Substitutions in a nanobody directed at a tape measure chaperone

The target was a tape measure chaperone, or possibly one domain of it. The site was a largely hydrophobic surface of helices and adjoining loops. All structures and binding outcomes described here were computed, not measured.

Target sequence: MTREQYLTLCESLGQAPDPALLPAELEDFPEIVRVGITIYNNLLDQYVPGDLPAYIGKDKSSLPVLFEIYAITELVEKEFILNIINIFDTKAVQASKKRIEQLGKKSKTKPTTKPHSRPGGK

Starting nanobody sequence: QVQLVEYGGGSVQAGGYLRLSCVASGSLSSIDLVGWYRQAPGKERELVASITSGGVTIYADSVKGRFTISRDNAKNTVYLQMNSLKPEDTAVYYCAALDLGGIISFYWGQGTQVTVSS

A model of the two together, with the target as the first chain:
């Protein structure tokens, strides 16, 4: 049930809406959550090059400028937004891994090329 | 489809303690971020503390060292241990859950009153 449907029902029954029963809408999100999602979408994507590029998350180097633009000054707000970004990155990286694995199962074999990878840099 | 119910609010004297609980009707382990917000009369709702599904916590500066957030996924419950309470902590405390899946969803509890008398 949408918020509009719930409010319409309450009006038709002559009942006051119960805030705890209101369906969540974008306007019910705390502003910091909305800003965090906006900042995430403004960060640049990073990929490991190759035949099937692997997504490795957002480049976070522009965060100081984005925090300034959106007037994010408090440490708790910055920490909260970083948590949102890290959650999105984890989900996007996992989705990329899953997609690459599925494409590998559909392919019989690929021509052997030696990937130029550096052993796990510290 | 997640419902949140807060427990543990009440009245205490300054310097006292309370433990708030937030019980989720759905699986808490699938929720990306759960937190506590508070709203004092005439003020905007503010973040108090949050905890990720991986256990990463953050706190507002005003509560650091006094409040501790934790989660018990087996009980679908998030806790807020509130120590060294001050009159400035008087507010309605709301549990909130944020799911950053394909469709971003945010859920509020109904709130529980915390009153700290001087």
């Amino acid at each position: 049930m949408t918020r509009e449907q719930y409010l319409t029902l309450c009006e038709s029954l002559g009942q006051a809406p119960d805030p705890a029963l209101l369906p969540a809408e974008l306007e019910d999100f705390p502003e910091i959550v909305r800003v965090g999602i906006t900042i995430y979408n403004n960060l640049l994507d990073q990929y490991v090059p190759g035949d099937l590029p692997a997504y490795i998350g957002k480049d976070k180097s522009s965060l100081p400028v984005l925090f300034e633009i959106y007037a994010i000054t408090e440490l708790v707000e910055k920490e909260f937004i970083l948590n949102i970004i890290n959650i999105f990155d984890t989900k996007a990286v996992q989705a990329s891994k899953k997609r690459i694995e599925q494409l590998g199962k559909k392919s019989k074999t690929k021509p052997t090329t030696k990937p130029h990878s550096r052993p796990g840099g510290k | 489809q997640v419902q949140l119910v807060e427990y543990g609010g009440g009245s205490v004297q300054a310097g006292g303690y309370l433990r708030l609980s937030c019980v989720a009707s759905g699986s808490l382990s699938s929720i990306d971020l759960v937190g506590w917000y508070r709203q004092a009369p005439g003020k905007e709702r503010e973040l108090v503390a949050s905890i990720t599904s991986g256990g990463v916590t953050i706190y507002a500066d005003s509560v650091k060292g006094r409040f501790t957030i934790s989660r018990d996924n087996a009980k679908n419950t998030v806790y807020l241990q509130m120590n060294s309470l001050k009159p400035e902590d008087t507010a309605v405390y709301y549990c909130a859950a944020l799911d950053l899946g394909g469709i971003i969803s945010f859920y509020w509890g109904q709130g529980t009153q915390v009153t700290v008398s001087s």

Numbering is sequential along each chain and follows no antibody scheme. Residues belong to the nanobody unless labelled as the target's. Initially, the three binding loops (CDR1 to CDR3) covered target F29, F80, I84, I87 and F88, while framework Y37 and W108 lay against target P30. Each design modified the running best, beginning with this nanobody.

Design 1 introduced S50R+G101F+S105D. In CDR2, S50 lay against target F80; in CDR3, G101 and S105 grazed target K91 and F29, respectively. The combination made for a much worse predicted binder and was discarded. No reliable pose emerged, so contacts could not explain the result, although arginine may have suited the hydrophobic surface poorly.

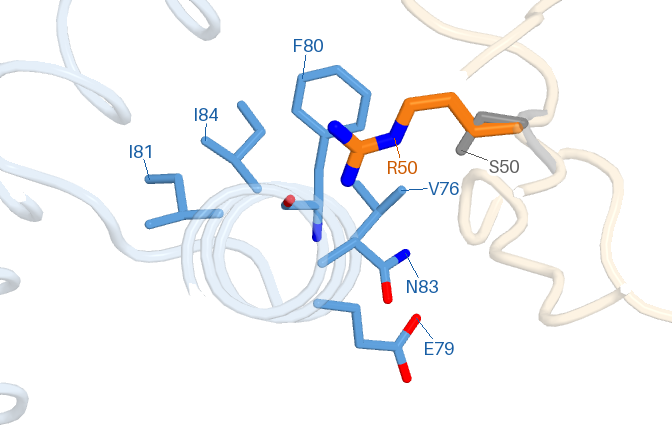
S50R laid onto the earlier pose near target F80 and I84, with the old side chain gray, the new one orange and target residues blue. Only one of the repeated predictions is pictured each time, with dashes for its possible hydrogen bonds; the discussion ignores those that don't recur across predictions.

Design 2 introduced S50M+F106Q. S50 touched target F80, and CDR3 residue F106 covered target F29 and P30. On this prediction, the pair would make binding stronger, and it became the running best. In a shifted pose, M50 reached target V33 as well as F80, while Q106 kept target F29. Methionine's longer nonpolar chain plausibly filled the hydrophobic patch better, although neither substitution was tested alone.

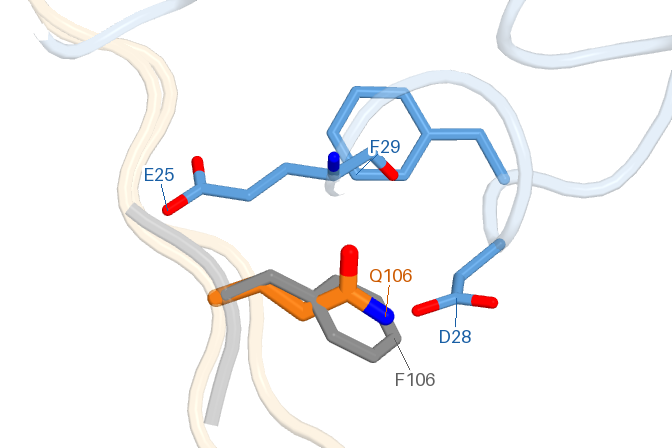
F106Q near target D28 and F29, with the old binder laid onto the new pose.

Design 3 carried L33I+D99Q+I103V. CDR1 residue L33 contacted target V33, F80 and I84. In CDR3, D99 formed a salt bridge with target K91, and I103 had no lasting contact. Predicted affinity went up, and all three were carried forward. I33 retained target F80 and I84, neither Q99 nor V103 engaged steadily, and L100 gained a backbone hydrogen bond to target K91. That bond may have offset the lost salt bridge.

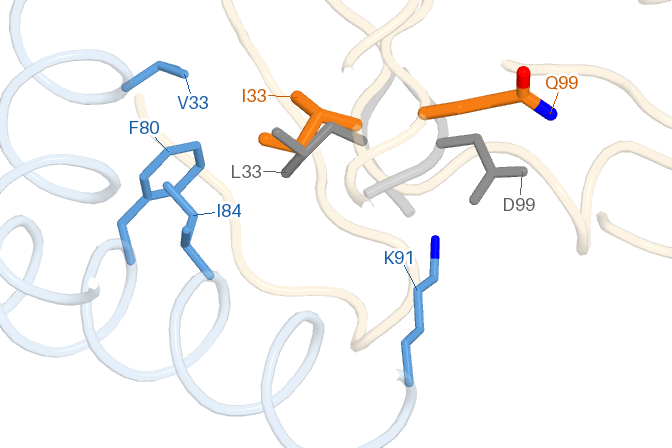
L33I+D99Q with target V33, F80, I84 and K91.

Design 4 tested V56A+I58P+G101R. In CDR2, V56 touched target E79, F80 and N83, and I58 touched target F80; G101 brushed target F88. Per the model, the set probably impaired recognition severely, and it was dropped. A56 and P58 kept the same partners, but R101 sat near target K91. Repulsion between these positive charges, or backbone strain from proline, could have been responsible.

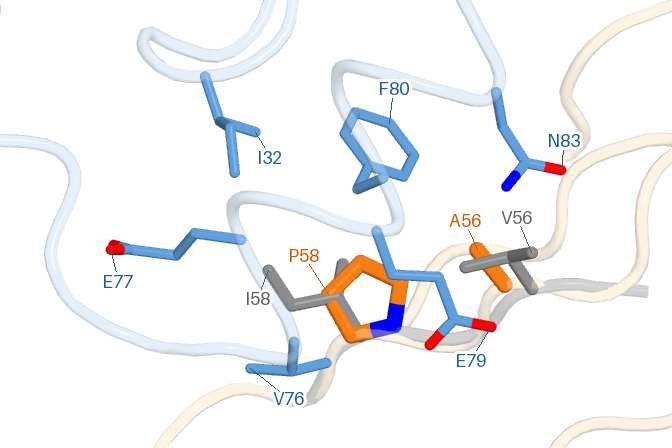
V56A+I58P with target E79, F80 and N83.

Design 5 combined D32G+L100T+G101L. CDR1 residue D32 rested on target I87 and paired with target K91. L100 covered target I84, I87 and F88, the last also grazed by G101. This variant of the running best was a much weaker predicted binder and was rejected. T100 kept only target F88, while G32 and L101 made glancing contacts. Losing both the salt bridge and hydrophobic coverage was the likely cost.

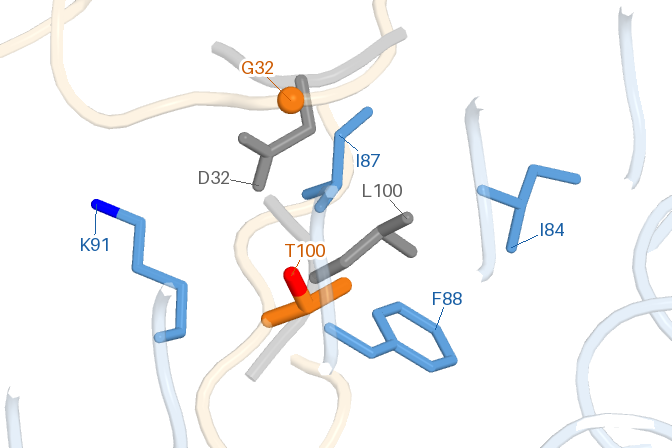
D32G+L100T with target I84, I87, F88 and K91.

Design 6 carried D32G+L98F. D32 engaged target I87 and K91, and CDR3 residue L98 lay against target F29. The pair made for a far worse modelled binder and was not kept. F98 added target P30, but the pose moved, Y37 left that proline, and both the salt bridge and backbone bond to target K91 disappeared. These losses presumably outweighed a new backbone bond from G54 to target N83.

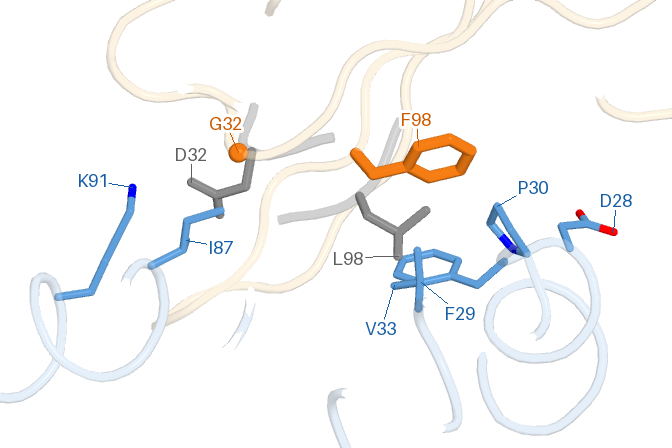
D32G+L98F with target F29, P30, I87 and K91.

Design 7 tested I33S+L98W. I33 contacted target F80 and I84, and L98 contacted target F29. The substitutions were predicted to make binding much weaker and were discarded. S33 had no persistent partner, W98 stayed on target F29, and the pose shifted, separating I104 from target I37 and Q106 from target F29. Serine was probably too small and polar, and tryptophan possibly too bulky.

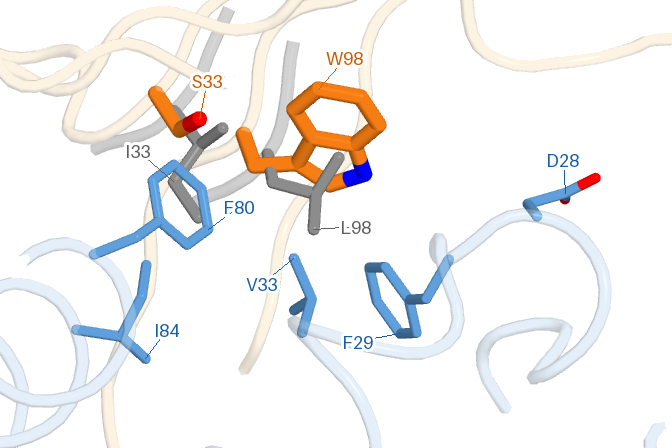
I33S+L98W with target F29, F80 and I84.

Design 8 combined M50S+I58L+I104V. In the running best, M50 spanned target P30, V33 and F80, I58 touched target F80, and CDR3 residue I104 touched target F29 and I37. Predicted affinity went down, leaving the running best unchanged. S50 kept only target F80 and V104 only target F29, while L58 added target I32, V76 and E77. Leucine's wider reach apparently did not compensate for two shortened side chains.

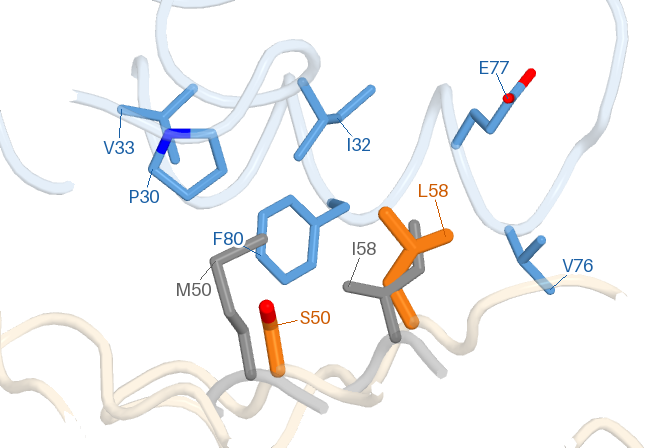
M50S+I58L with target P30, I32, V33 and F80.

Design 9 introduced I33F+V56Q. I33 sat against target F80 and I84, and V56 against target E79, F80 and N83. Per the model, recognition probably suffered greatly, and the pair was dropped. F33 added target I87, but Q56 held only target N83, and I104 lost target I37. A polar residue at 56 or crowding at 33 may have disturbed the hydrophobic fit.

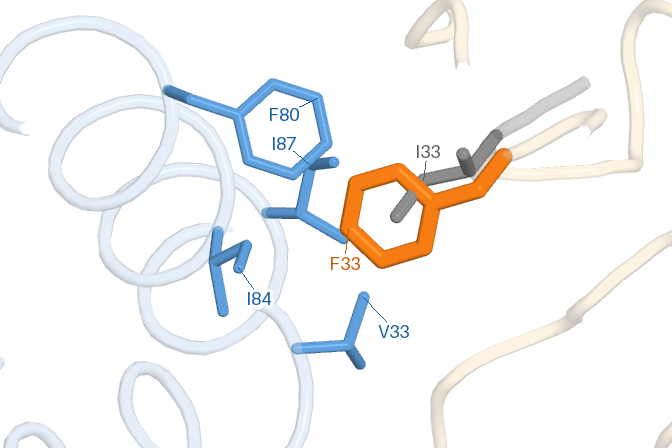
I33F with target V33, F80, I84 and I87.

Design 10 carried I58V+L98W+G101I. The original residues touched target F80, F29 and, faintly, F88, respectively. The variant was a far weaker computed binder than the running best and was rejected. V58 kept its partner, W98 added target P30, and I101 met target I87, F88 and K91. However, D32 lost its salt bridge, and framework Y37 and L47 left target P30, suggesting that added bulk displaced useful interactions.

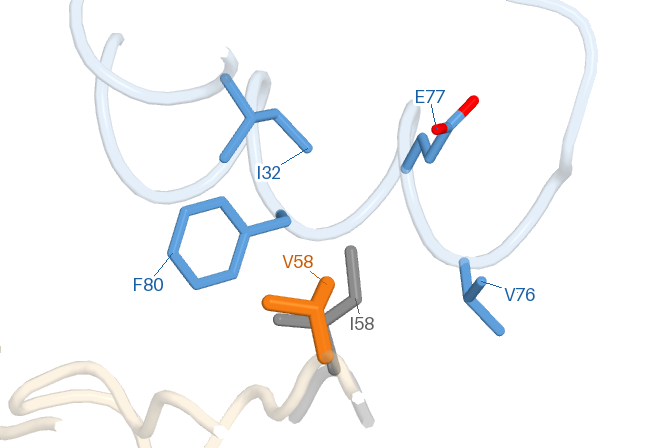
I58V with target I32, V76, E77 and F80.

Design 11 tested I33V+L98W+L100D. I33 contacted target F80 and I84, L98 met target F29, and L100 covered target I84, I87 and F88. The set made for a much worse predicted binder and was not kept. In an altered pose, W98 added target P30, V33 only skimmed its partners, and D100 retained just target F88 and the backbone bond to target K91. Thinner packing and a carboxylate on a nonpolar surface were plausible causes.

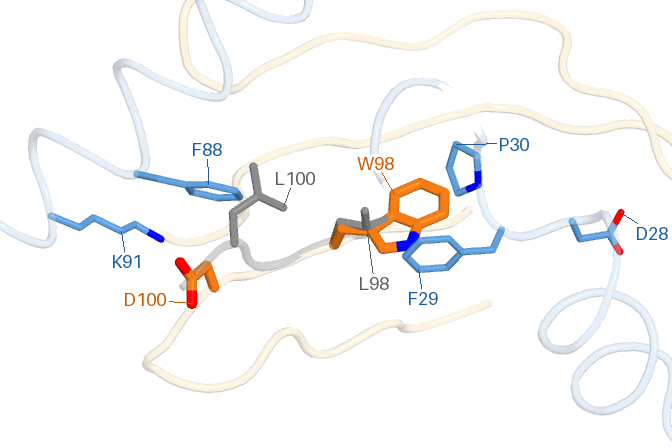
L98W+L100D near target F29, F88 and K91, with the old binder laid onto the new pose.

Design 12 combined M50S+G55R+I58L. M50 spanned target P30, V33 and F80, I58 touched target F80, and CDR2 residue G55 had no stable partner. On this prediction, binding would be weaker, so the running best stood. R55 remained unengaged, L58 added target I32 and V76, and S50 kept only target F80. The parallel with design 8 suggested that methionine mattered, although I58L accompanied its removal both times.

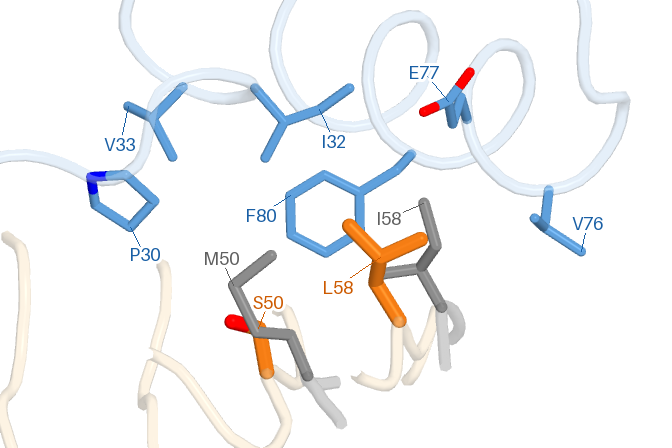
M50S+I58L with target P30, V33, V76 and F80.

Design 13 introduced I104N+S105Y in CDR3. I104 lay against target F29 and I37, whereas S105 made no sustained contact. Predicted affinity rose, and the design became the running best. N104 kept target F29 and formed a backbone-to-backbone hydrogen bond with target A24, while Y105 settled against target L21, L22 and P23. Q1 and V103 gained target A20 and P23, respectively, though L100 lost target I87. Extending the interface onto this segment likely explained the gain.

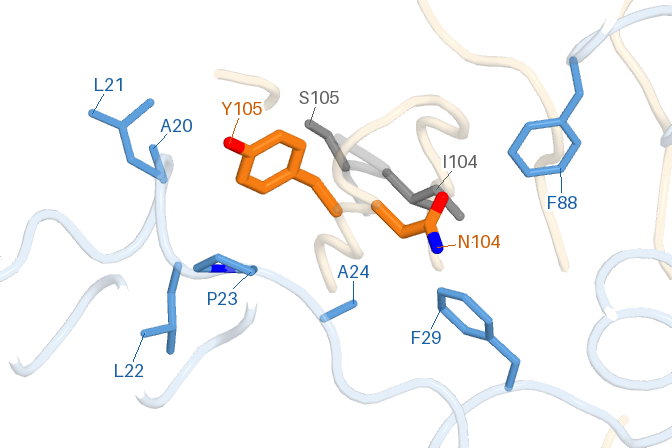
I104N+S105Y with target L21, L22, P23, A24 and F29.

Design 14 carried V103Y+Y105F+Y107R in CDR3. V103 touched target M1 and P23, Y105 covered target L21 to P23, and Y107 met target A20. Per the model, the set probably impaired recognition heavily, and it was discarded. Neither Y103 nor F105 held a steady contact, and R107 only brushed target A20. The extension appeared to have come loose, but no single substitution could be blamed.

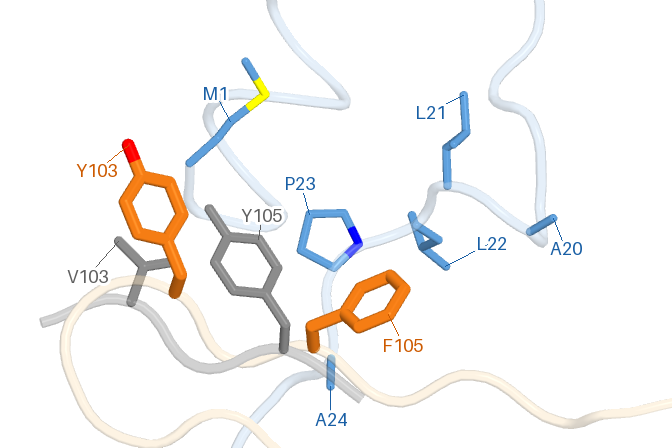
V103Y+Y105F with target M1, L21, L22 and P23.

Design 15 tested D32F+S53V. D32 rested on target I87 and paired with target K91, while CDR2 residue S53 grazed target I87. The variant was a much weaker predicted binder than the running best and was dropped. Neither new residue engaged steadily, and although I31 now reached target I87 and K91, L100 lost its backbone bond. Nonpolar contact seemingly could not replace the polar interactions with target K91.

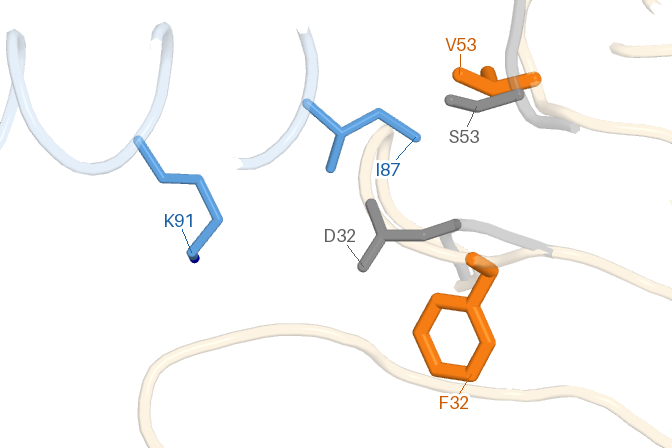
D32F+S53V with target I87 and K91.

Design 16 combined I33F+Y105I. I33 contacted target F80 and I84, and Y105 covered target L21 to P23. The pair made for a far worse modelled binder and was rejected. F33 again added target I87, but I105 found no lasting partner, and Q1 left target A20. Loss of the tyrosine's packing probably contributed, perhaps alongside crowding at 33.

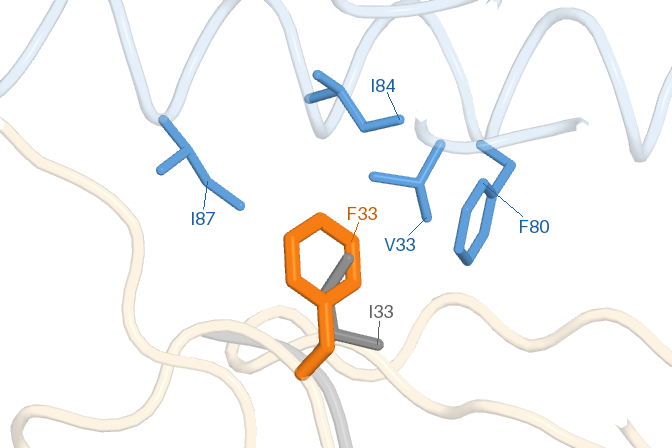
I33F with target V33, F80, I84 and I87.

The overall best was design 13, which carried L33I+S50M+D99Q+I103V+I104N+S105Y+F106Q. Its interface was modelled with confidence, and its predicted binding was far better than that of the starting nanobody.

Final sequence: QVQLVEYGGGSVQAGGYLRLSCVASGSLSSIDIVGWYRQAPGKERELVAMITSGGVTIYADSVKGRFTISRDNAKNTVYLQMNSLKPEDTAVYYCAALQLGGVNYQYWGQGTQVTVSS

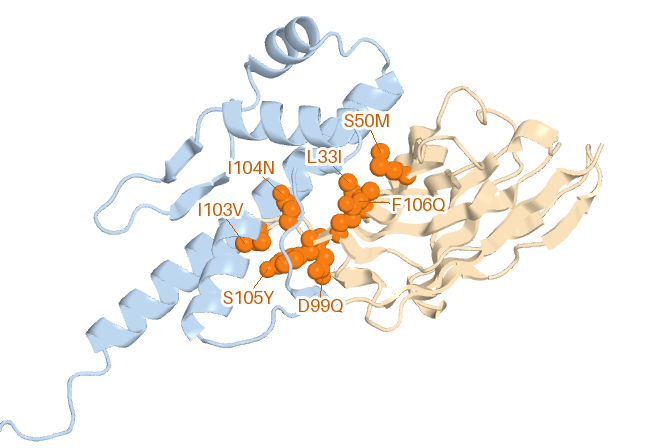
The whole final complex, with the target pale blue, the binder pale orange and side chains that differ from the start as orange spheres.

The predictions favored medium-sized nonpolar side chains at the center of the site: I33, M50, V56 and I58 around target F80, L98 on target F29, and L100 on target F29 and F88. Framework Y37 and L47 supported these at target P30. At the edges, the favored design had polar anchors, with acidic D32 and the L100 backbone holding target K91, T52 bonding to target N83, and the N104 backbone pairing with target A24. It also extended CDR3 onto target A20 to P23 through a compact V103 and tyrosines at 105 and 107.

The predictions disfavored designs with aromatic residues at 33 or 98, smaller residues at 33, polar residues at 50 or 100, or replacements of D32, G101 or Y105. Because substitutions always came in groups, these preferences remain inferences. Added contacts repeatedly failed to improve predicted binding when they came at the expense of central packing or the anchors on target K91.